Target, the SsrA-binding protein from Deinococcus: MSVVYVNRRANFEYEILERYEAGIVLTGTEVKSIRAGGVDFRDAFARLEDGNIELEGLYIPTYDKGSYNNHEPRRKRRLLLHRSEIQKLRKALVQKGLTLVPTKMYFKGQYVKVEVAVARGKKLHDKRRAEAEKTMKRELREL

Starting design, a 72-residue minibinder: MSEELEEALSEFSPEEAKKIIDELTEMLKNNPNLPQEEVYDFGDERGLSDDNTAFVYAEAYEKATGLIFFPP

Predicted structure:
């Protein structure tokens, strides 16, 4: 069964500007662990490093049955994009205040995909306004 | 060989397809951090679209490193 991981913290902390569907390089134990659940995005981000895109801080739990050849849970992982997307991403990330964050992880057929987004950090004032609006909408629905 | 990889190399003879994959595999064994744009340039030089190059890259990377490569 397909599992979908959503980085809900990213929508709270960032204004999402553009989204890209990336491939990813994984170990066999990581693929099995992703199917079992428990992937954690909260500290994850990506960056362009020497012509490659590296996903940092993504937590994939060790797989119980893979004791000898298990992965390091927070190791860096290579992301893959098409050429036109890399070029757009390079141009966007020259701008100050923009970052690249993972927003989703899922299976598309048998392939693991990671959605990454070019995003702008929200200022504290903007976060408080967004929280107030979210609270108001929740209270109105409860009426 | 995946169906996507077979299709990506369908315009090539089996010998040519193997040579393309083996060449990129050796490049990646020598430098696993080969910039992604250089991989796309490799594909251009051999008449591959960027989509097809991504499948060749996945196969070559798996052969060079033993890791599982999921293409974009």
């Amino acid at each position: 069964m397909s599992v979908v991981y959503v980085n809900r913290r990213a929508n709270f902390e960032y204004e999402i500007l553009e989204r890209y569907e990336a491939g990813i390089v994984l170990t066999g134990t990581e693929v099995k662990s992703i199917r079992a659940g428990g992937v954690d995005f909260r500290d994850a981000f990506a960056r362009l490093e020497d012509g490659n895109i590296e996903l940092e801080g993504l937590y994939i739990p060790t797989y119980d049955k893979g004791s000898y050849n298990n992965h390091e849970p927070r190791r860096k992982r290579r992301l893959l994009l098409h050429r036109s997307e890399i070029q757009k991403l390079r141009k966007a990330l020259v701008q100050k205040g923009l970052t690249l964050v993972p927003t989703k992880m899922y299976f598309k057929g048998q392939y693991v995909k990671v959605e990454v987004a070019v995003a702008r950090g929200k200022k504290l004032h903007d976060k408080r306004r967004a929280e107030a609006e979210k609270t108001m909408k929740r209270e109105l629905r409860e009426l | 060989m995946s169906e996507e990889l077979e299709e990506a190399l369908s315009e090539f003879s089996p010998e040519e397809a193997k040579k393309i994959i083996d060449e990129l595999t050796e490049m990646l064994k020598n430098n696993p951090n080969l910039p992604q744009e250089e991989v796309y340039d490799f594909g251009d030089e051999r008449g591959l679209s960027d989509d097809n190059t991504a499948f060749v890259y996945a196969e070559a990377y798996e052969k060079a490193t033993g890791l599982i490569f999921f293409p974009p």

The site centers on the target's strand around Ile24 and Val25 and the stretch from Arg78 to Arg83, flanked by the Gly51 loop and Tyr111. The binder meets it with helices, a loop and a short strand near its C-terminus. Nothing here is measured: all structures and effects are computed predictions. Each design is compared with the baseline, the best design up to that point.

## Position 54

Q: What does histidine in place of the binder's Ala54 do?

A: Predicted binding is about the same. Alanine has no steady contact from this helix position, while histidine rests against target His82. Binder Glu37 meanwhile loses its salt bridge to Arg90, so gains and losses may cancel.

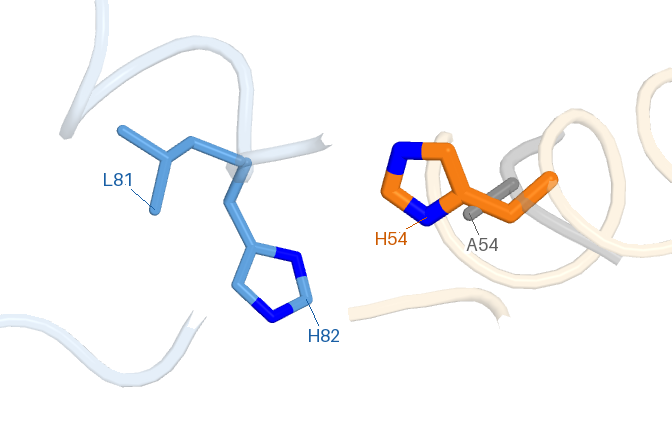
Histidine in place of Ala54 near Leu81 and His82, with the old side chain gray, the new one orange and target residues blue. Dashes in these pictures mark polar contacts in a single prediction; a bond that most other predictions lack is treated as absent in the text.

## Position 34

Q: How does methionine in place of binder Leu34 fare?

A: The calculation is indifferent. Both versions of this loop residue hydrogen-bond to target Asn52 through the backbone, which probably leaves the side chain little role.

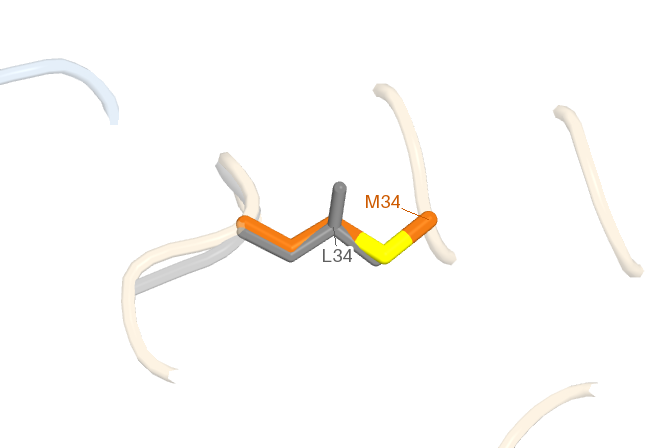
Methionine in place of Leu34, with no target residue close enough to draw.

## Position 4

Q: What about aspartate in place of Glu4, in the binder's first helix?

A: Predicted stability is essentially unchanged. The shorter acid keeps the hydrogen bond to target Tyr111.

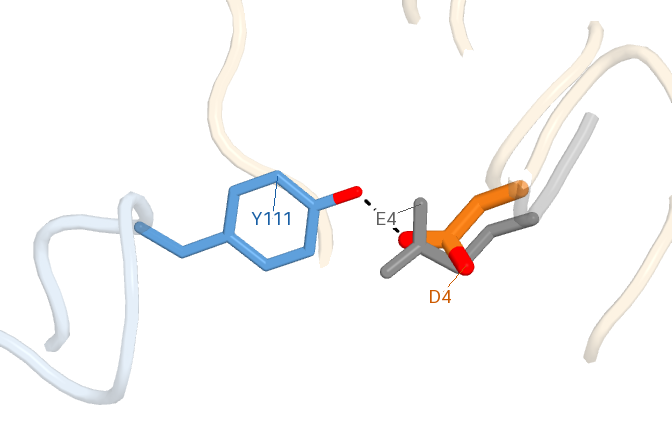
Aspartate in place of Glu4, beside target Tyr111.

## Position 44

Q: What follows from tryptophan in place of binder Asp44?

A: The edit is computed to be neutral. A salt bridge from this helix to target Arg83 gives way to a glancing contact. Other binder acids near Arg83 may cover the loss.

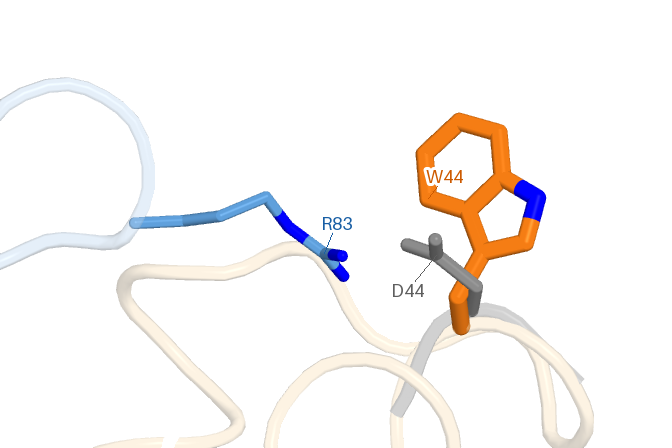
Tryptophan in place of Asp44, beside target Arg83.

## Position 67

Q: How does tyrosine in place of Leu67, in the loop before the binder's strand, compare?

A: Predicted binding holds level. Tyrosine lies against target Val25 and Thr27, as leucine does, and also reaches Arg75, with no evident benefit.

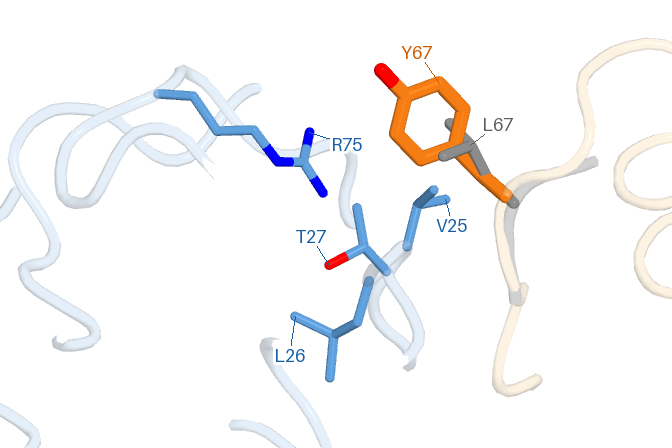
Tyrosine in place of Leu67, with target Val25, Leu26, Thr27 and Arg75.

## Positions 4, 40 and 69

Q: What happens with aspartate in place of binder Glu4, serine in place of Tyr40 and alanine in place of Phe69?

A: Together they are predicted to stabilize the complex, and this design becomes the baseline. Asp4 keeps the bond to target Tyr111. On its helix, Ser40 still touches Arg83 but gives up tyrosine's hydrogen bonds and its packing on His82. On the strand, Ala69 only grazes Val25 and Leu80, which phenylalanine presses against.

Lost contacts do not explain a gain, though removing two large rings may let the binder seat better. Asp4 is neutral alone, and the other two edits cannot be separated.

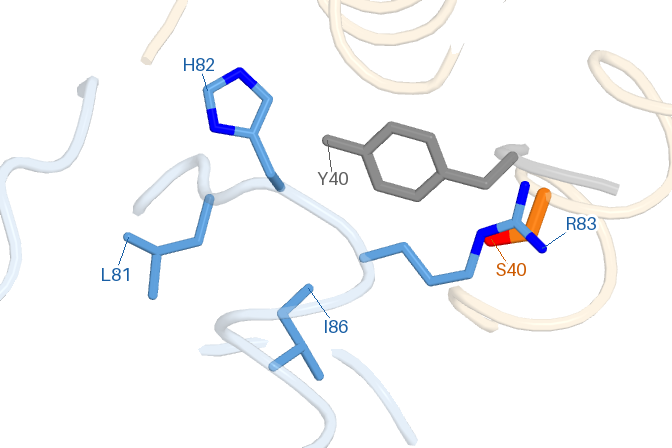
Serine in place of Tyr40, with target Leu81, His82, Arg83 and Ile86.

## Position 36

Q: What does asparagine in place of binder Gln36 change?

A: The calculation has no real preference. This helix residue's backbone hydrogen bond moves from target Gly51 to Asp50, and the shorter amide trades packing on Ile86 for Gly51.

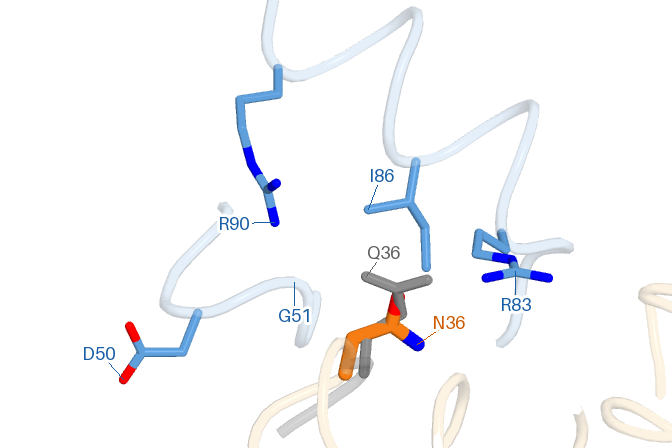
Asparagine in place of Gln36, with target Asp50, Gly51, Arg83, Ile86 and Arg90.

## Position 67 again

Q: And glutamate in place of binder Leu67?

A: Predicted binding is stronger, and Glu67 joins the baseline. It keeps leucine's contact with target Val25, lets go of Thr27 and forms a salt bridge with Arg75. Since uncharged tyrosine reaches that arginine without benefit, negative charge is the likely advantage.

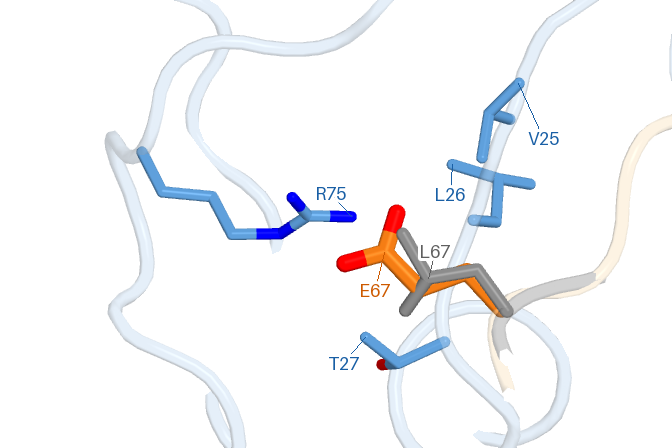
Glutamate in place of Leu67, with target Val25, Leu26, Thr27 and Arg75.

## Position 70

Q: What comes of asparagine in place of Phe70, on the binder's strand?

A: Computed stability stays about level. Phenylalanine nestles among target Leu26, Val31, Tyr111 and Val112. Asparagine loses Leu26 and Val31 but keeps the backbone pairing with Ile24, and its amide bonds to the backbones of Ile24 and Val112, plausibly offsetting the lost packing.

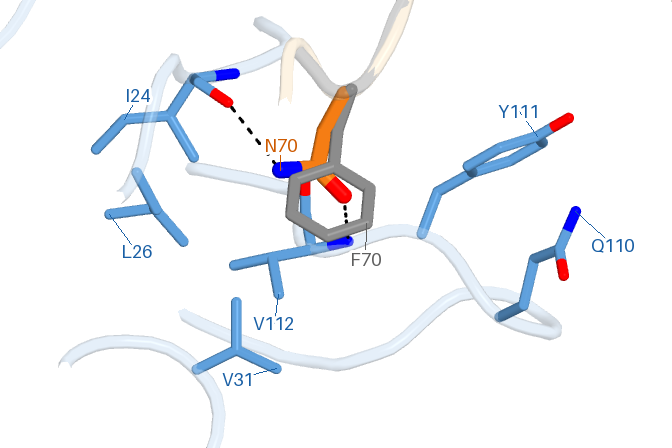
Asparagine in place of Phe70, among target Ile24, Leu26, Val31, Tyr111 and Val112.

## Position 33

Q: How does glutamate in place of Asn33, in a binder loop, perform?

A: It is neither favored nor disfavored by the calculation. A hydrogen bond to target Arg78 becomes a salt bridge, but the new charge also sits near target Glu54. Attraction and repulsion may balance.

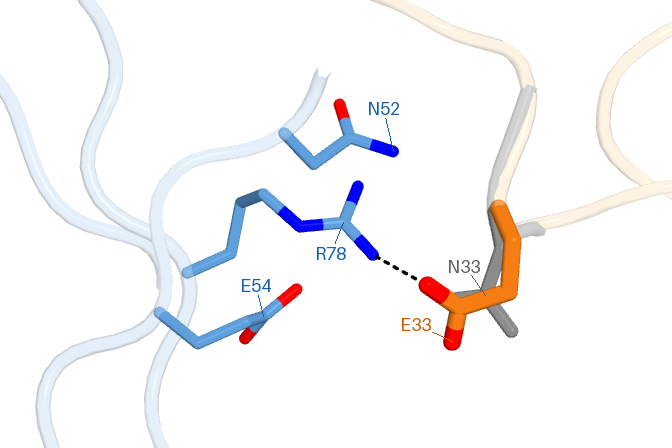
Glutamate in place of Asn33, with target Asn52, Glu54 and Arg78.

## Position 72

Q: What about glutamine in place of Pro72, the binder's last residue?

A: Predicted binding barely moves. Glutamine drops proline's packing on target Leu80 and adds hydrogen bonds to Glu21, His82 and Glu85, while the backbone still holds Lys113. Such polar groups also bond well to water, which may limit the return.

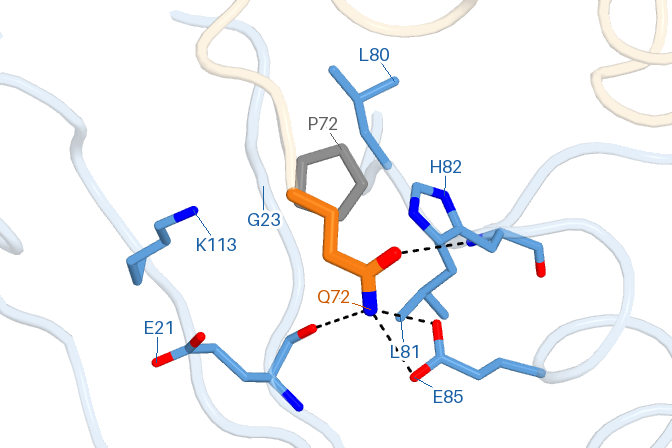
Glutamine in place of Pro72, with target Glu21, Leu80, His82, Glu85 and Lys113.

## Position 71

Q: What is the effect of leucine in place of binder Pro71?

A: It is computed to make little difference. The backbone bond to target Lys113 survives, but proline's packing on Tyr111 goes, as do the contacts of binder Asp4 and Phe55 with that ring. The contacts leave this tolerance unexplained.

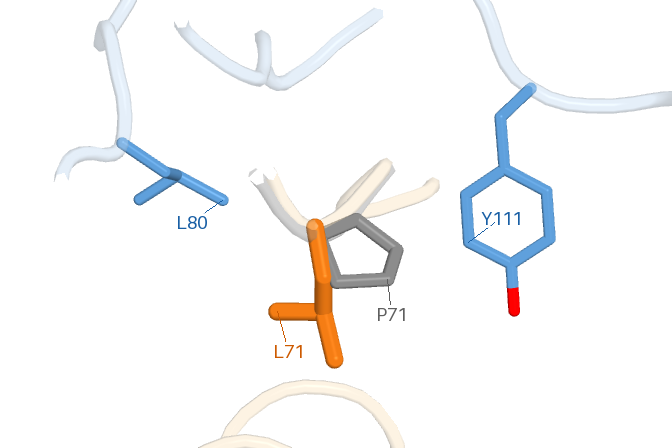
Leucine in place of Pro71, with target Leu80 and Tyr111.

## Positions 2, 70 and 71

Q: How does the binder fare with glycine in place of Ser2, methionine in place of Phe70 and alanine in place of Pro71?

A: The combination is predicted to destabilize the complex and is set aside. Gly2 loses a faint touch on target Tyr111, and Ala71 loses proline's packing there. Met70 keeps most of phenylalanine's neighbors, exchanging Val31 for Ile24. Small losses may add up, but no single edit can be blamed.

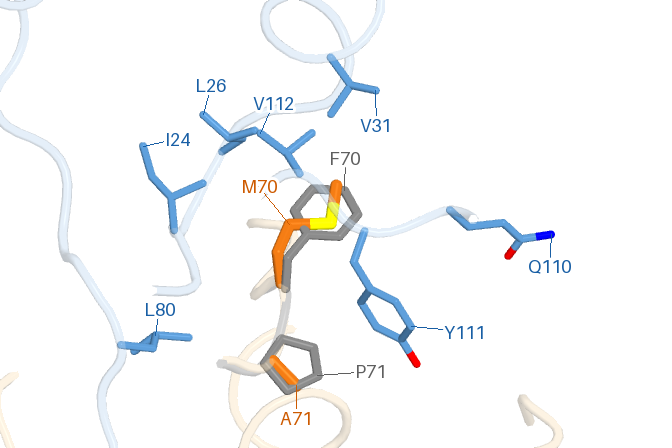
Methionine in place of Phe70 and alanine in place of Pro71, with target Ile24, Leu26, Val31, Tyr111 and Val112.

## Another look at position 67

Q: What does aspartate in place of binder Glu67 do?

A: Predicted binding is comparable, and glutamate stays. The shorter acid loses the salt bridge to target Arg75 and merely brushes Val25, Leu26 and Thr27. Negative charge in this region may therefore matter more than the bridge itself.

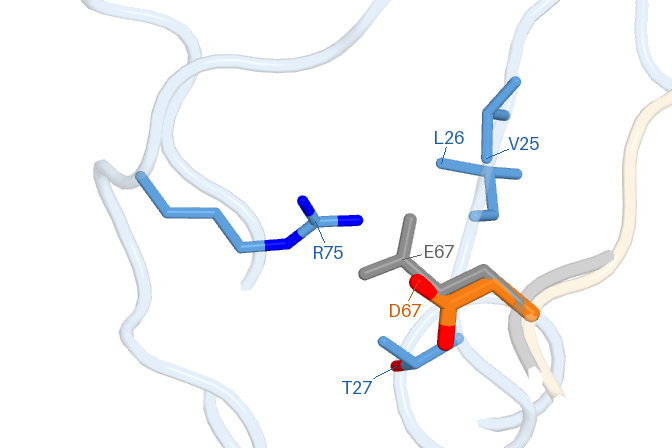
Aspartate in place of Glu67, with target Val25, Leu26, Thr27 and Arg75.

## Position 70 again

Q: What happens with arginine in place of binder Phe70?

A: The calculation strongly disfavors it. The binder shifts, and Arg70, having lost the pairing with target Ile24 and the surrounding packing, only skims target Asn69. Binder Tyr61 and Glu67 also leave Val25. A pocket that accepts neutral asparagine probably cannot bury a long, charged side chain.

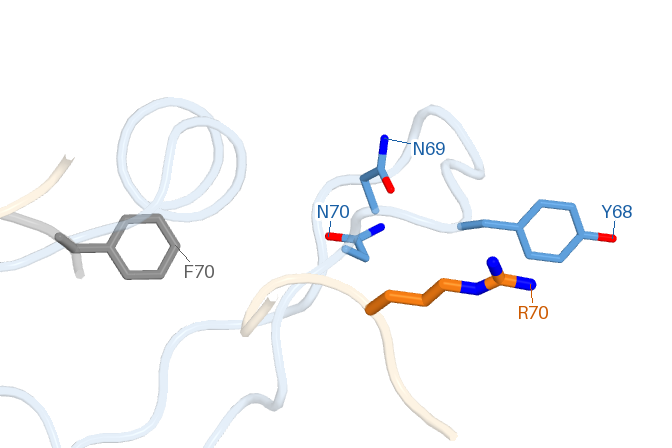
Arginine in place of Phe70, with the old binder laid onto the new pose, near target Tyr68, Asn69 and Asn70.

## Positions 39, 51 and 55

Q: What about alanine in place of Val39, glutamate in place of Asp51 and tyrosine in place of Phe55, all on binder helices?

A: The set is computed to be neutral overall. Neither residue at position 39 steadily touches the target. Glu51 loses aspartate's hydrogen bond to target His82, and Tyr55 rests on Tyr111 much as phenylalanine does.

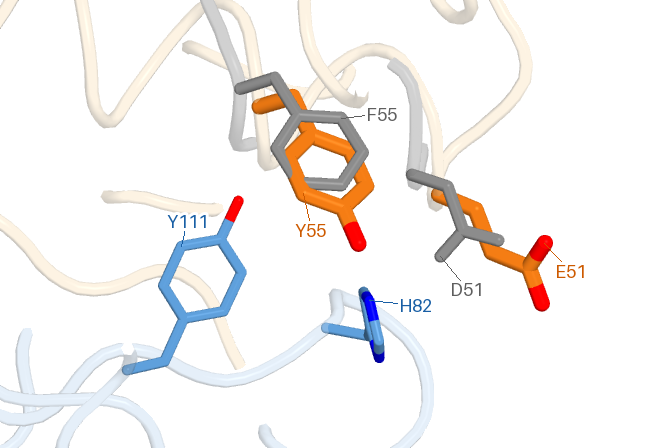
Tyrosine in place of Phe55 and glutamate in place of Asp51, with target His82 and Tyr111.

## Position 69

Q: How does tryptophan in place of binder Ala69 fare?

A: It is computed to be highly unfavorable. Alanine sits lightly over target Ile24, Val25 and Leu80, whereas tryptophan yields no trustworthy placement, so its contacts are unknown. The space holds phenylalanine in the starting design but may be too tight for a double ring.

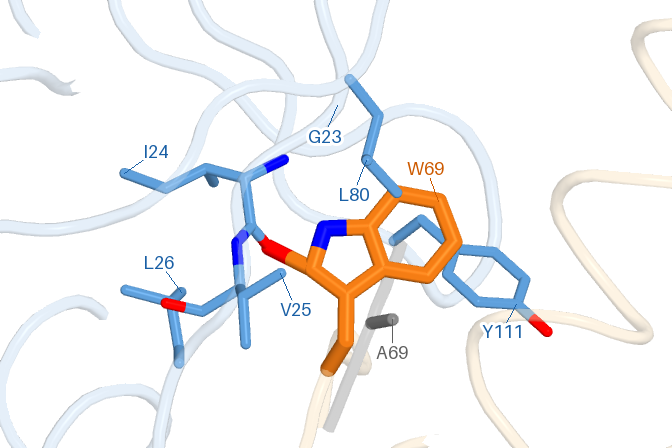
Tryptophan in place of Ala69, with target Gly23, Ile24, Val25, Leu26, Leu80 and Tyr111.

## Position 54 again

Q: What does histidine in place of binder Ala54 do on the present baseline?

A: This time it is predicted to stabilize the complex, and it is kept. Where alanine has no steady contact, histidine hydrogen-bonds to the backbone of target Leu81. Binder Gln36 gains contacts with Leu79 and Leu80, and Asp41 replaces Asp50 in bridging to Arg83. In the starting design Tyr40 bonds to the Leu81 backbone, so its replacement by serine may free that partner for histidine.

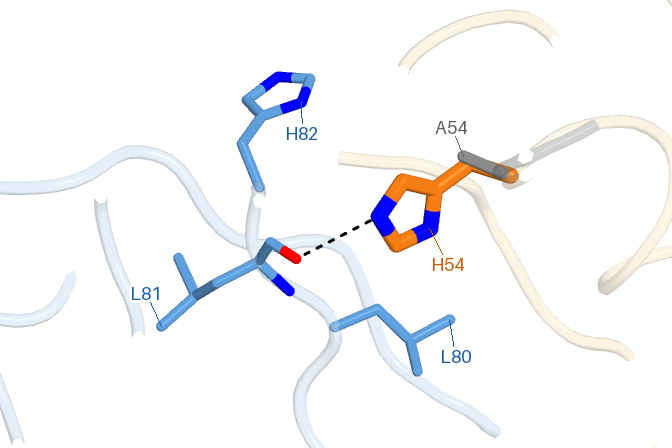
Histidine in place of Ala54, with target Leu80, Leu81 and His82.

## The resulting design

The best design overall carries Asp4, Ser40, His54, Glu67 and Ala69. Its predicted binding is far stronger than the starting design's, and its interface is modelled with confidence.

Final sequence: MSEDLEEALSEFSPEEAKKIIDELTEMLKNNPNLPQEEVSDFGDERGLSDDNTHFVYAEAYEKATGEIAFPP

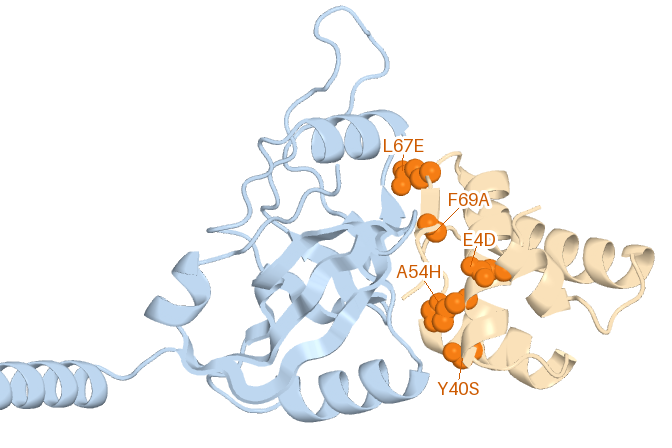
The final complex, with the target pale blue, the binder pale orange and side chains that differ from the start as orange spheres.

## What this target wants

The predictions favor a short binder strand whose residues 68 and 70 pair with the backbone of target Leu26 and Ile24. Position 70 suits an uncharged side chain, either phenylalanine for packing or asparagine for hydrogen bonds. Small residues at 40 and 69 are favored together, and on that background so is histidine at 54, reaching the Leu81 backbone. Position 67 prefers an acid near Arg75.

Around this core, the modelled interface uses binder acids at 37, 41 and 44 against target Arg83, and aromatic rings at 55, 57 and 61 against Tyr111, Leu80 and Val25. Added bulk or hydrogen bonds at the edges bring little predicted gain. The calculations argue most strongly against arginine at 70 and tryptophan at 69, and also against combining glycine at 2, methionine at 70 and alanine at 71.